Researcher: The target is L-threonylcarbamoyladenylate synthase from the Parcubacteria group, possibly just one domain of it.

Target sequence: MKIISLPTADNSVFSRDLAAFLKKGKVVMLPTDTVYGFSCRADNAAAIAKIFSLKSREAKKPLLVLVSSLSMVKKFCFINKIQYEKLKKIWSQVRPTSVLLPHRGLLPKSLTAGSPYLAVRLPKSVFLRKIVRASASPLVSTSANLSGQKILAPEEAAKIFSGRKDLDLIVTGGSNKRAVSRLLLLEKNGNLKILRK

Starting design, an 83-residue minibinder: SLLKDAKSYIDEVIKLGEKKGMSKKLKKKLKKLKKKHEKLRKEAKKKAKKDDDEDEDLDDYVDLFDIYDIDDELFDIVDELEK

The predicted pose of the binder on its target:
């Protein structure tokens, strides 16, 4: 397991190197615009299995993916024009929000736990959007905690997962924010259902 | 601030372009993005002043997709420079 610090200034080399690591099927712990999370490429079933192993044995629950753009959403999900315009409105606001959309079946079934829906979020962080773009895949993002427990600080994770082969990299120096994103279901007619506040 | 982060990313890409050698086309595109960002910043400042918001977070006065659009164009420039 490797431990690296965020650079003091954002740079393309760091984002590209991290994306190359993800492309190799590695699992990373990253700061996000919500909480610290475990991430891997969403198209990699073996890496997804490692994330489930890290979160410790709970029945496999659907995982959220981060996208870099609305174009990426359209590639992996069915959305009509009404839904597209609603997504622009939702993600133009400061509040971190994940949206359930019907998926195209292009990602491993374990990711969605067999659901016809995929939870997606466009992160506000340009750091995250750079990594997703450079990784050439949506990224799994799930809170960096053991099931039912508090979010781990990077230092705690380094101790707990010491010698583990299912966590490959920890990125330190990020903010550990306290709230997960809001979760909405976006219907074909543009109606929203709040599933998690 | 996302507005500040976009400015930092523009500066990073300019520095990368200087190091790698940058076409006249890409220089012009970066200059255009710099102007676009400054316009967004000035408009956001004007709105914040009108609301008398002393502790202004300028991101509250911007459509965040305008920032994302700048970032997306920067992604394309970086992809070109790294070819």
């Amino acid at each position: 397991m490797k431990i690296i610090s965020l650079p003091t200034a954002d740079n393309s080399v760091f984002s590209r190197d991290l994306a190359a690591f993800l492309k190799k099927g590695k699992v990373v712990m990253l700061p996000t615009d919500t909480v610290y999370g475990f991430s891997c490429r969403a198209d990699n079933a073996a890496a997804i299995a490692k994330i489930f192993s890290l979160k410790s044995r709970e029945a496999k629950k659907p995982l959220l993916v981060l996208v870099s753009s609305l174009s990426m959403v359209k590639k992996f999900c069915f959305i009509n024009k009404i839904q597209y315009e609603k997504l622009k409105k939702i993600w133009s606001q400061v509040r971190p929000t994940s949206v359930l959309l019907p998926h195209r079946g292009l990602l491993p079934k374990s990711l969605t736990a067999g659901s016809p829906y995929l939870a997606v979020r466009l992160p506000k962080s340009v750091f995250l959007r750079k990594i997703v773009r450079a990784s050439a895949s949506p990224l799994v993002s799930t809170s960096a905690n053991l099931s039912g427990q508090k979010i781990l600080a990077p230092e705690e994770a380094a101790k707990i997962f010491s010698g583990r082969k299912d966590l490959d990299l920890i990125v330190t120096g990020g903010s550990n924010k306290r709230a997960v994103s809001r979760l909405l279901l976006l219907e074909k007619n543009g109606n929203l259902k709040i599933l998690r506040k | 601030s996302l507005l500040k982060d976009a400015k930092s990313y523009i500066d990073e890409v300019i520095k990368l372009g200087e190091k790698k050698g940058m076409s006249k086309k890409l220089k012009k595109k970066l200059k255009k993005l710099k102007k676009k960002h400054e316009k967004l910043r000035k408009e956001a400042k004007k709105k914040a002043k009108k609301d008398d918001d002393e502790d202004e977070d300028l991101d509250d006065y911007v459509d965040l997709f305008d920032i994302y659009d700048i970032d997306d164009e920067l992604f394309d420039i970086v992809d070109e420079l790294e070819k």

How does the binder sit?

Modeller: Every structure and binding effect here is computed; nothing has been made or measured. The binder's third helix makes most of the contacts. Its Leu64, Phe65 and Tyr68 lie against the target around Trp91, Ser92, Leu122 and Lys124. Further along, its Phe75 rests on the target's Val126, Arg129, Lys130 and Arg133, while its Asp71, Asp76, Asp79 and Glu82 form salt bridges with target arginines. The first helix adds Leu2, Tyr9 and Glu12.

Researcher: Up, down or flat: how does mutating the binder's tyrosine 68 to glutamine and phenylalanine 75 to valine affect predicted binding?

Modeller: Down, sharply. In the starting design, Tyr68 hydrogen-bonds to the backbone of the target's Trp91 and lies against its Leu122, Lys124 and Arg129, while Phe75 covers the helix bearing Val126. The variant has no reliable pose. Losing both rings probably removes too much packing, but their shares can't be separated.

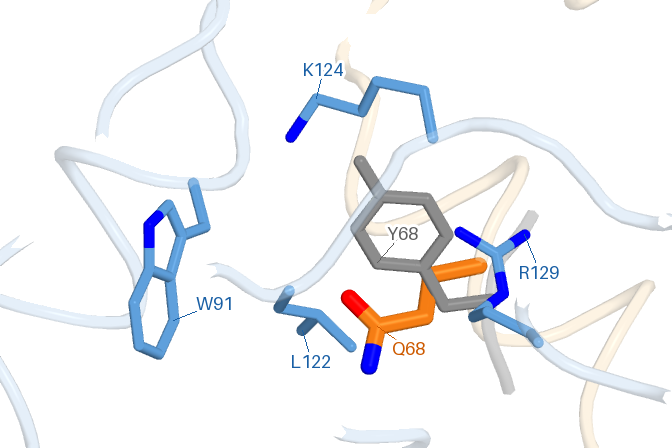
Tyrosine 68 to glutamine near the target's Trp91, Leu122, Lys124 and Arg129, with the old side chain gray, the new one orange and target residues blue. These views use one predicted model apiece and draw its polar contacts as dashes; only those that persist from model to model count as bonds in the text.

Researcher: Suppose we change glutamate 12 to arginine and aspartate 71 to serine. What would happen to binding?

Modeller: It would probably weaken. Glu12 has a salt bridge to the target's Lys130 and hydrogen bonds to its Ser12, whereas arginine only rests against the target's Asp10. At binder position 71, a salt bridge with the target's Arg129 becomes a hydrogen bond, and contact with Val126 goes. Removing two acids opposite a positive surface may explain the loss.

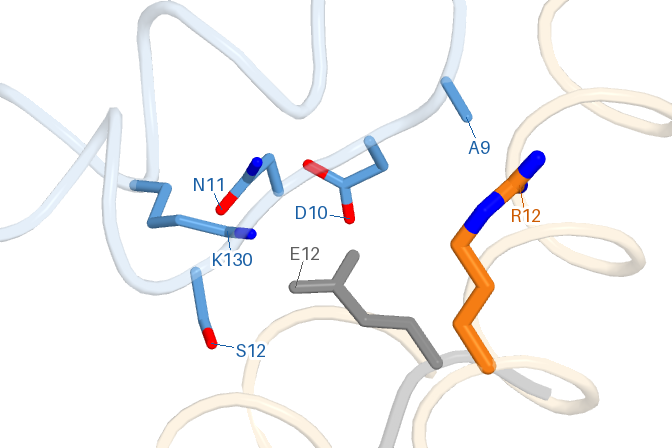
Glutamate 12 to arginine, with the target's Asp10, Asn11, Ser12 and Lys130.

Researcher: With tyrosine 68 to lysine alone, is the predicted binder stronger or weaker than the starting design?

Modeller: Much weaker, and it has no dependable pose. Lysine lacks the ring that lies on the target's Leu122, and it would bring positive charge close to the target's Lys124 and Arg129. Both plausibly matter.

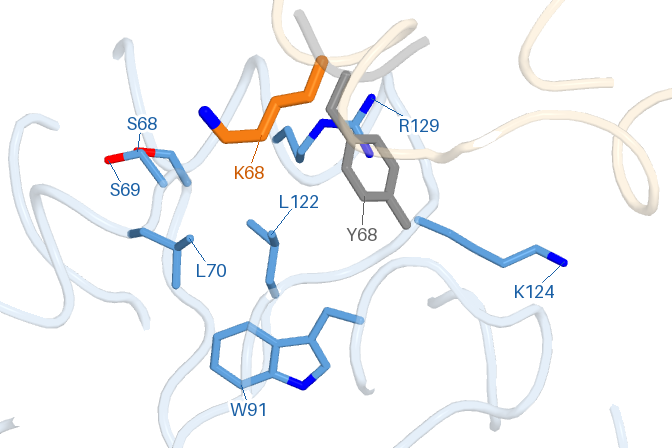
Tyrosine 68 to lysine, with the target's Trp91, Leu122, Lys124 and Arg129.

Researcher: In brief, what is the expected effect of tyrosine 9 to leucine together with tyrosine 68 to lysine?

Modeller: It is expected to diminish binding greatly. Tyr9 normally leans on the target's Val126 and Lys130, but the placement is too uncertain to say what leucine does there. Lys68 alone already causes a large predicted loss, so we learn only that Leu9 doesn't rescue it.

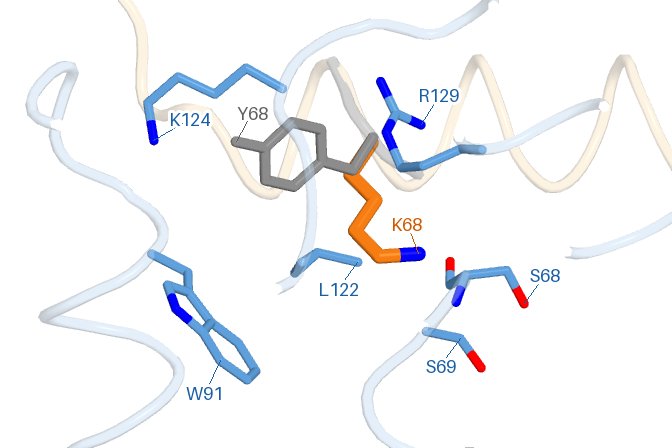
Tyrosine 68 to lysine, overlaid on the earlier design's pose, near the target's Trp91, Leu122, Lys124 and Arg129.

Researcher: Is the phenylalanine 75 to methionine variant likely to gain or lose affinity?

Modeller: Likely to gain. Methionine keeps phenylalanine's contacts with the target's Arg129, Lys130 and Arg133 and gives up the one with Val126. A flexible, nonpolar chain may fit the hydrocarbon stems of those residues better than a rigid ring, though the contacts alone don't show why. This variant becomes the current lead.

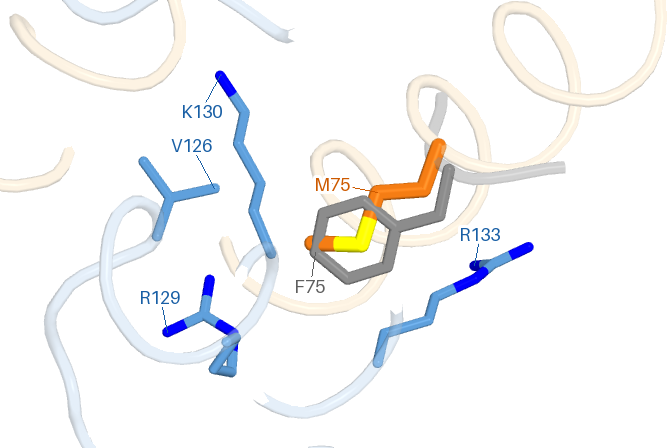
Phenylalanine 75 to methionine, with the target's Val126, Arg129, Lys130 and Arg133.

Researcher: Up, down or flat for aspartate 59 to glutamate plus aspartate 63 to asparagine?

Modeller: Flat, in the prediction. Both sit in a binder loop at the edge of the interface. The longer Glu59 settles against the target's Val94, which aspartate only grazes, and position 63 just brushes the target's Ser92 either way. These contacts seem too marginal to matter, and neither mutation is kept.

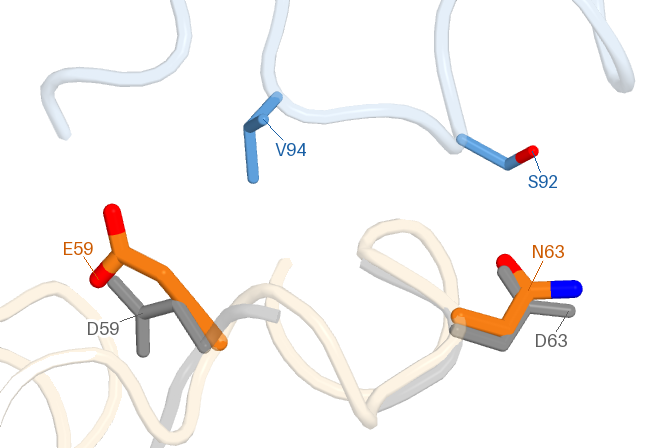
Aspartate 59 to glutamate and aspartate 63 to asparagine, with the target's Ser92 and Val94.

Researcher: What would happen if we changed both tyrosine 68 and aspartate 71 to tryptophan?

Modeller: Binding would probably weaken a great deal, and no trustworthy pose emerges. The pair removes the tyrosine hydroxyl and the acid that pairs with the target's Arg129. Two bulky rings a helical turn apart may also crowd the interface, but I can't single out either.

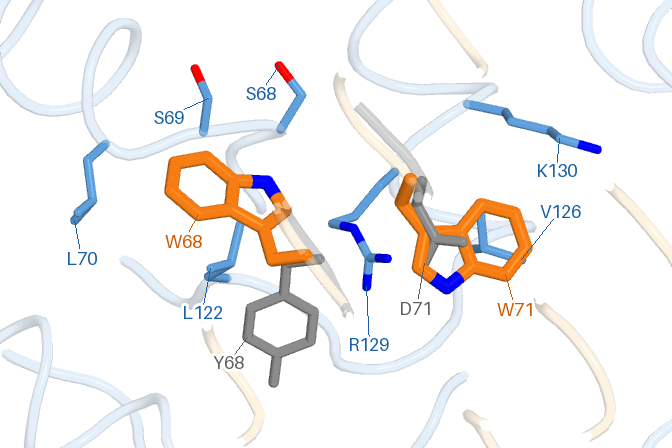
Tyrosine 68 and aspartate 71 to tryptophan, overlaid on the earlier design's pose, near the target's Leu122, Val126 and Arg129.

Researcher: Does phenylalanine 65 to valine give a stronger or weaker binder than the current lead?

Modeller: A far weaker one, by prediction. Phe65 nestles among the target's Leu70, Lys88, Trp91, Ser92 and Leu122. Valine retains Lys88 and Ser92, with a backbone hydrogen bond to the serine, but loses both leucines and the tryptophan. It appears too short to reach the hydrophobic part of this site.

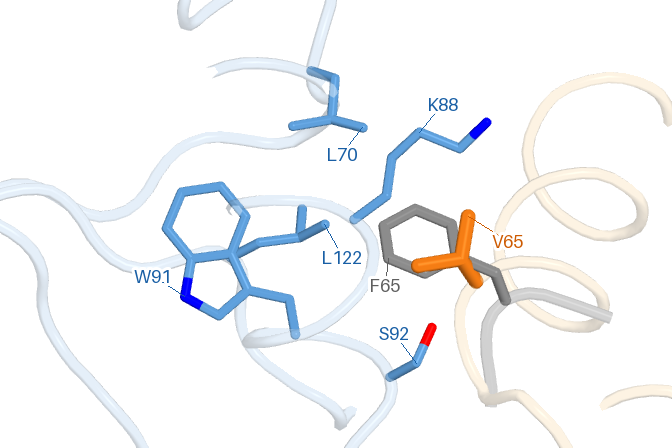
Phenylalanine 65 to valine, with the target's Leu70, Lys88, Trp91, Ser92 and Leu122.

Researcher: A short answer: what is the expected effect of glutamate 12 to methionine?

Modeller: Essentially none. Methionine gives up the salt bridge to the target's Lys130 and the hydrogen bond to its Ser12 backbone, and only skims its Asp10 and Ser12. Those bonds may be worth little, or their loss may be offset by removing an acid near Asp10. The current lead keeps Glu12.

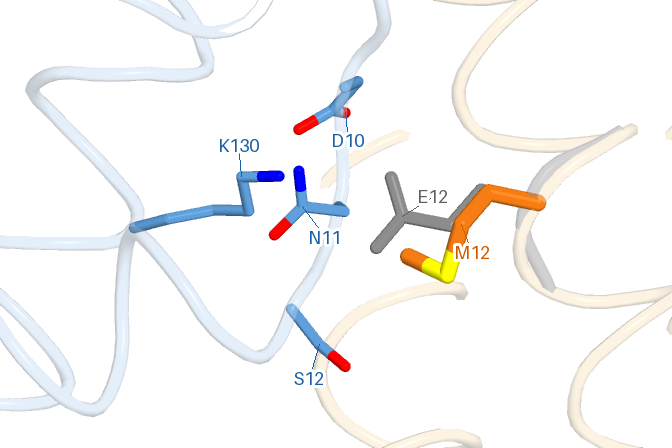
Glutamate 12 to methionine, with the target's Asp10, Asn11, Ser12 and Lys130.

Researcher: Assess leucine 2 to glutamate with methionine 75 to glutamate: affinity gained or lost?

Modeller: Likely lost, by a wide margin. Glu2 still touches the target's Lys124, as leucine does. Glu75 loses methionine's contact with the target's Arg129 and pairs with its Arg16, as does the binder's Asp79, while the binder's Glu82 loses that partner. The new salt bridges may not repay the loss of nonpolar packing, though either mutation could be responsible.

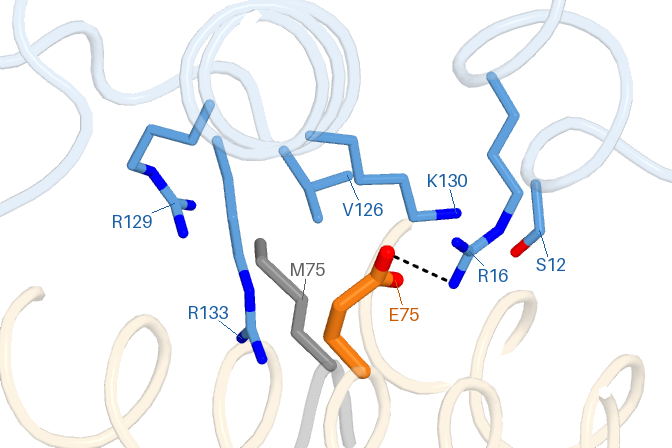
Methionine 75 to glutamate, with the target's Arg16, Arg129, Lys130 and Arg133.

Researcher: Glutamate 12 to tyrosine with valine 78 to arginine: up, down or flat?

Modeller: Predicted to go steeply down. Tyr12 rests on the target's Asp10 and lacks glutamate's salt bridge to its Lys130. Val78 hardly reaches the target's Ser12; arginine presses against it but puts positive charge near Lys130. Since Met12 does without that bridge, I suspect repulsion from Arg78 or the bulk of Tyr12.

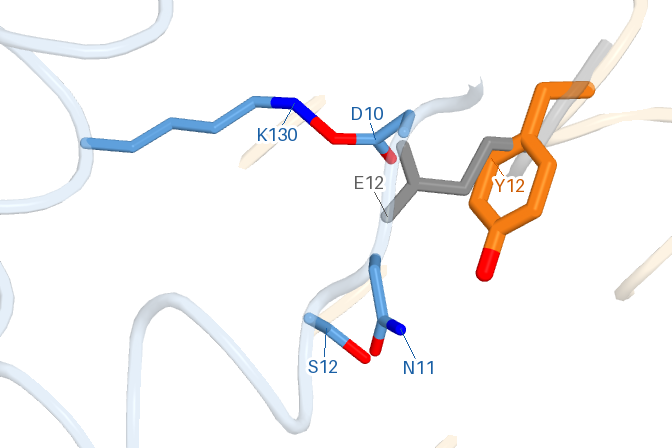
Glutamate 12 to tyrosine, with the target's Asp10, Asn11, Ser12 and Lys130.

Researcher: Suppose we introduce glutamate 12 to histidine and methionine 75 to aspartate. What then?

Modeller: Binding would probably fall a long way. His12 trades glutamate's contacts for the target's Ala9 and Asp10 backbone. Asp75 takes over the salt bridge to the target's Lys130, but lies near the like-charged Asp10 and loses methionine's packing on Arg129 and Arg133. Both variants with an acid at 75 fare badly, suggesting a nonpolar preference, although each carries a second mutation.

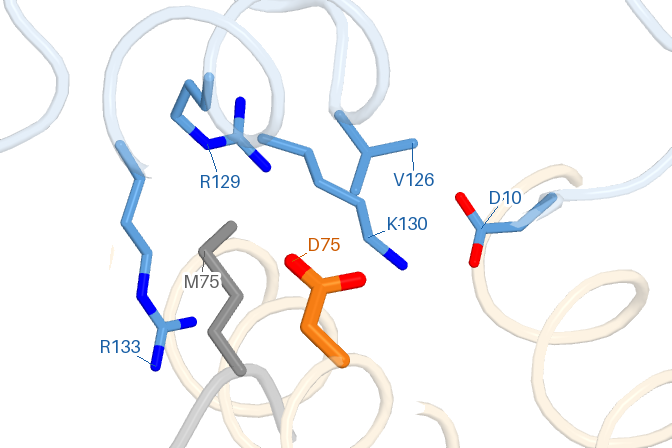
Methionine 75 to aspartate, with the target's Asp10, Arg129, Lys130 and Arg133.

Researcher: Stronger or weaker than the current lead: phenylalanine 65 to arginine?

Modeller: Predicted to be much weaker, with no convincing pose. Arginine has the length valine lacks, but would carry a charge toward the target's Leu70, Trp91 and Leu122, beside its positive Lys88. Together, the two variants suggest this site needs both size and hydrophobicity.

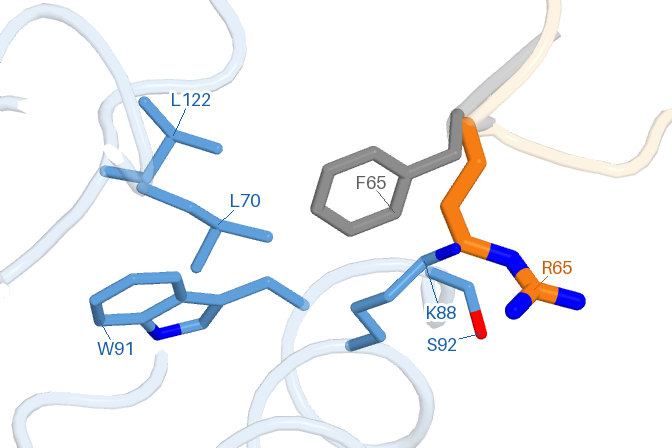
Phenylalanine 65 to arginine, overlaid on the earlier design's pose, near the target's Leu70, Lys88, Trp91 and Leu122.

Researcher: What effect should I expect from glutamate 82 to glutamine?

Modeller: No real effect is expected. At the end of the binder's third helix, glutamine drops the salt bridge with the target's Arg16 and only brushes that residue and the nearby Ser12 and Val13. The bridge seems dispensable, perhaps because water competes for it. The current lead stands.

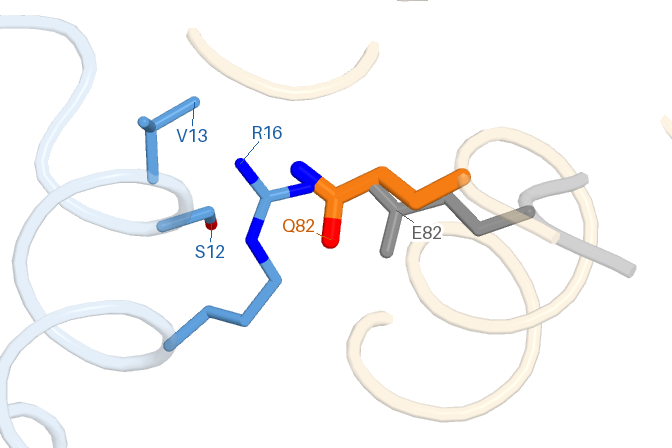
Glutamate 82 to glutamine, with the target's Ser12, Val13 and Arg16.

Researcher: Would aspartate 60 to asparagine with glutamate 82 to leucine gain or lose affinity?

Modeller: It is likely to gain. In the binder's loop, Asn60 sits against the target's Val94, which aspartate scarcely touches. Leu82 replaces the salt bridge to the target's Arg16 with packing, and the binder's Asp79 now pairs with that arginine. The binder's Tyr68 also switches from packing on the target's Lys124 to hydrogen-bonding with it. Closer packing at both ends may help, but neither mutation can claim the credit alone. Both join Met75 in the current lead.

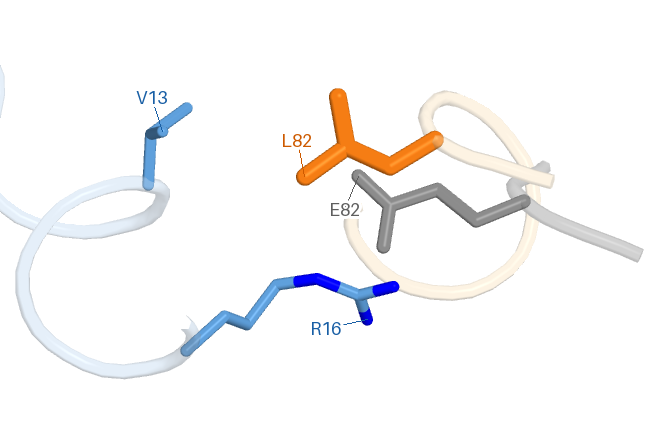
Glutamate 82 to leucine, with the target's Val13 and Arg16.

Researcher: Up, down or flat for tyrosine 68 to methionine?

Modeller: Down in the prediction, though not drastically. Methionine keeps the packing on the target's Leu122 and Arg129 but loses the hydrogen bonds to its Lys124 and Trp91 backbone. Nonpolar contact seems to preserve the pose, with tyrosine's hydrogen bonds adding to the grip. Tyr68 stays.

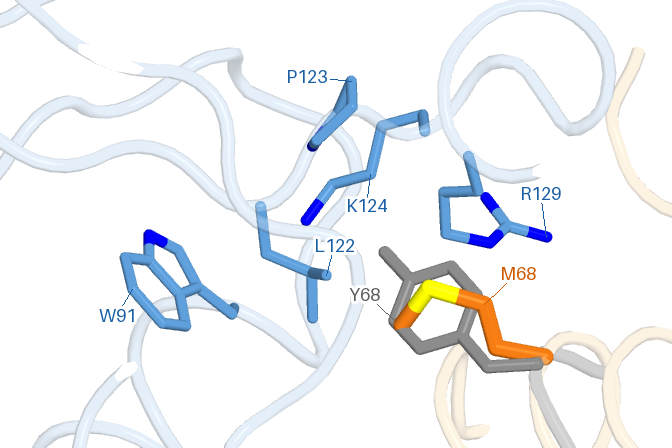
Tyrosine 68 to methionine, with the target's Trp91, Leu122, Lys124 and Arg129.

Researcher: Which design comes out best overall?

Modeller: The one combining phenylalanine 75 to methionine, aspartate 60 to asparagine and glutamate 82 to leucine. Its interface is confidently modelled, and its predicted binding is far better than the starting design's.

Final sequence: SLLKDAKSYIDEVIKLGEKKGMSKKLKKKLKKLKKKHEKLRKEAKKKAKKDDDEDEDLDNYVDLFDIYDIDDELMDIVDELLK

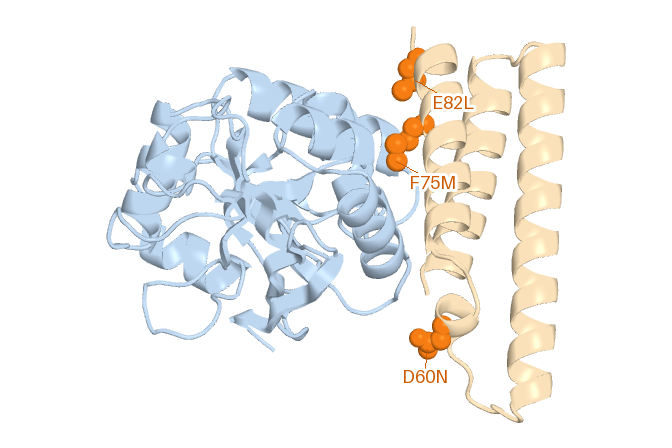
The whole final complex, with the target pale blue, the binder pale orange and side chains that differ from the start as orange spheres.

Researcher: So what does this target want from a binder?

Modeller: The predictions favor two aromatic anchors on the binder's third helix: Phe65, large and hydrophobic against the target's Leu70, Trp91 and Leu122, and Tyr68, which both packs and hydrogen-bonds. At binder position 75 they favor flexible, nonpolar methionine. Asp71, Asp76 and Asp79 complement the target's arginines in the best design, though their individual worth is untested, and Asn60 and Leu82 are favored as a pair. The salt bridges from binder positions 12 and 82 each look expendable.

They argue against shrinking Phe65, replacing Tyr68 or putting positive charge at either anchor. Less certainly, since the evidence comes from paired mutations, avoid an acid at binder position 75 and positive charge near the target's Lys130.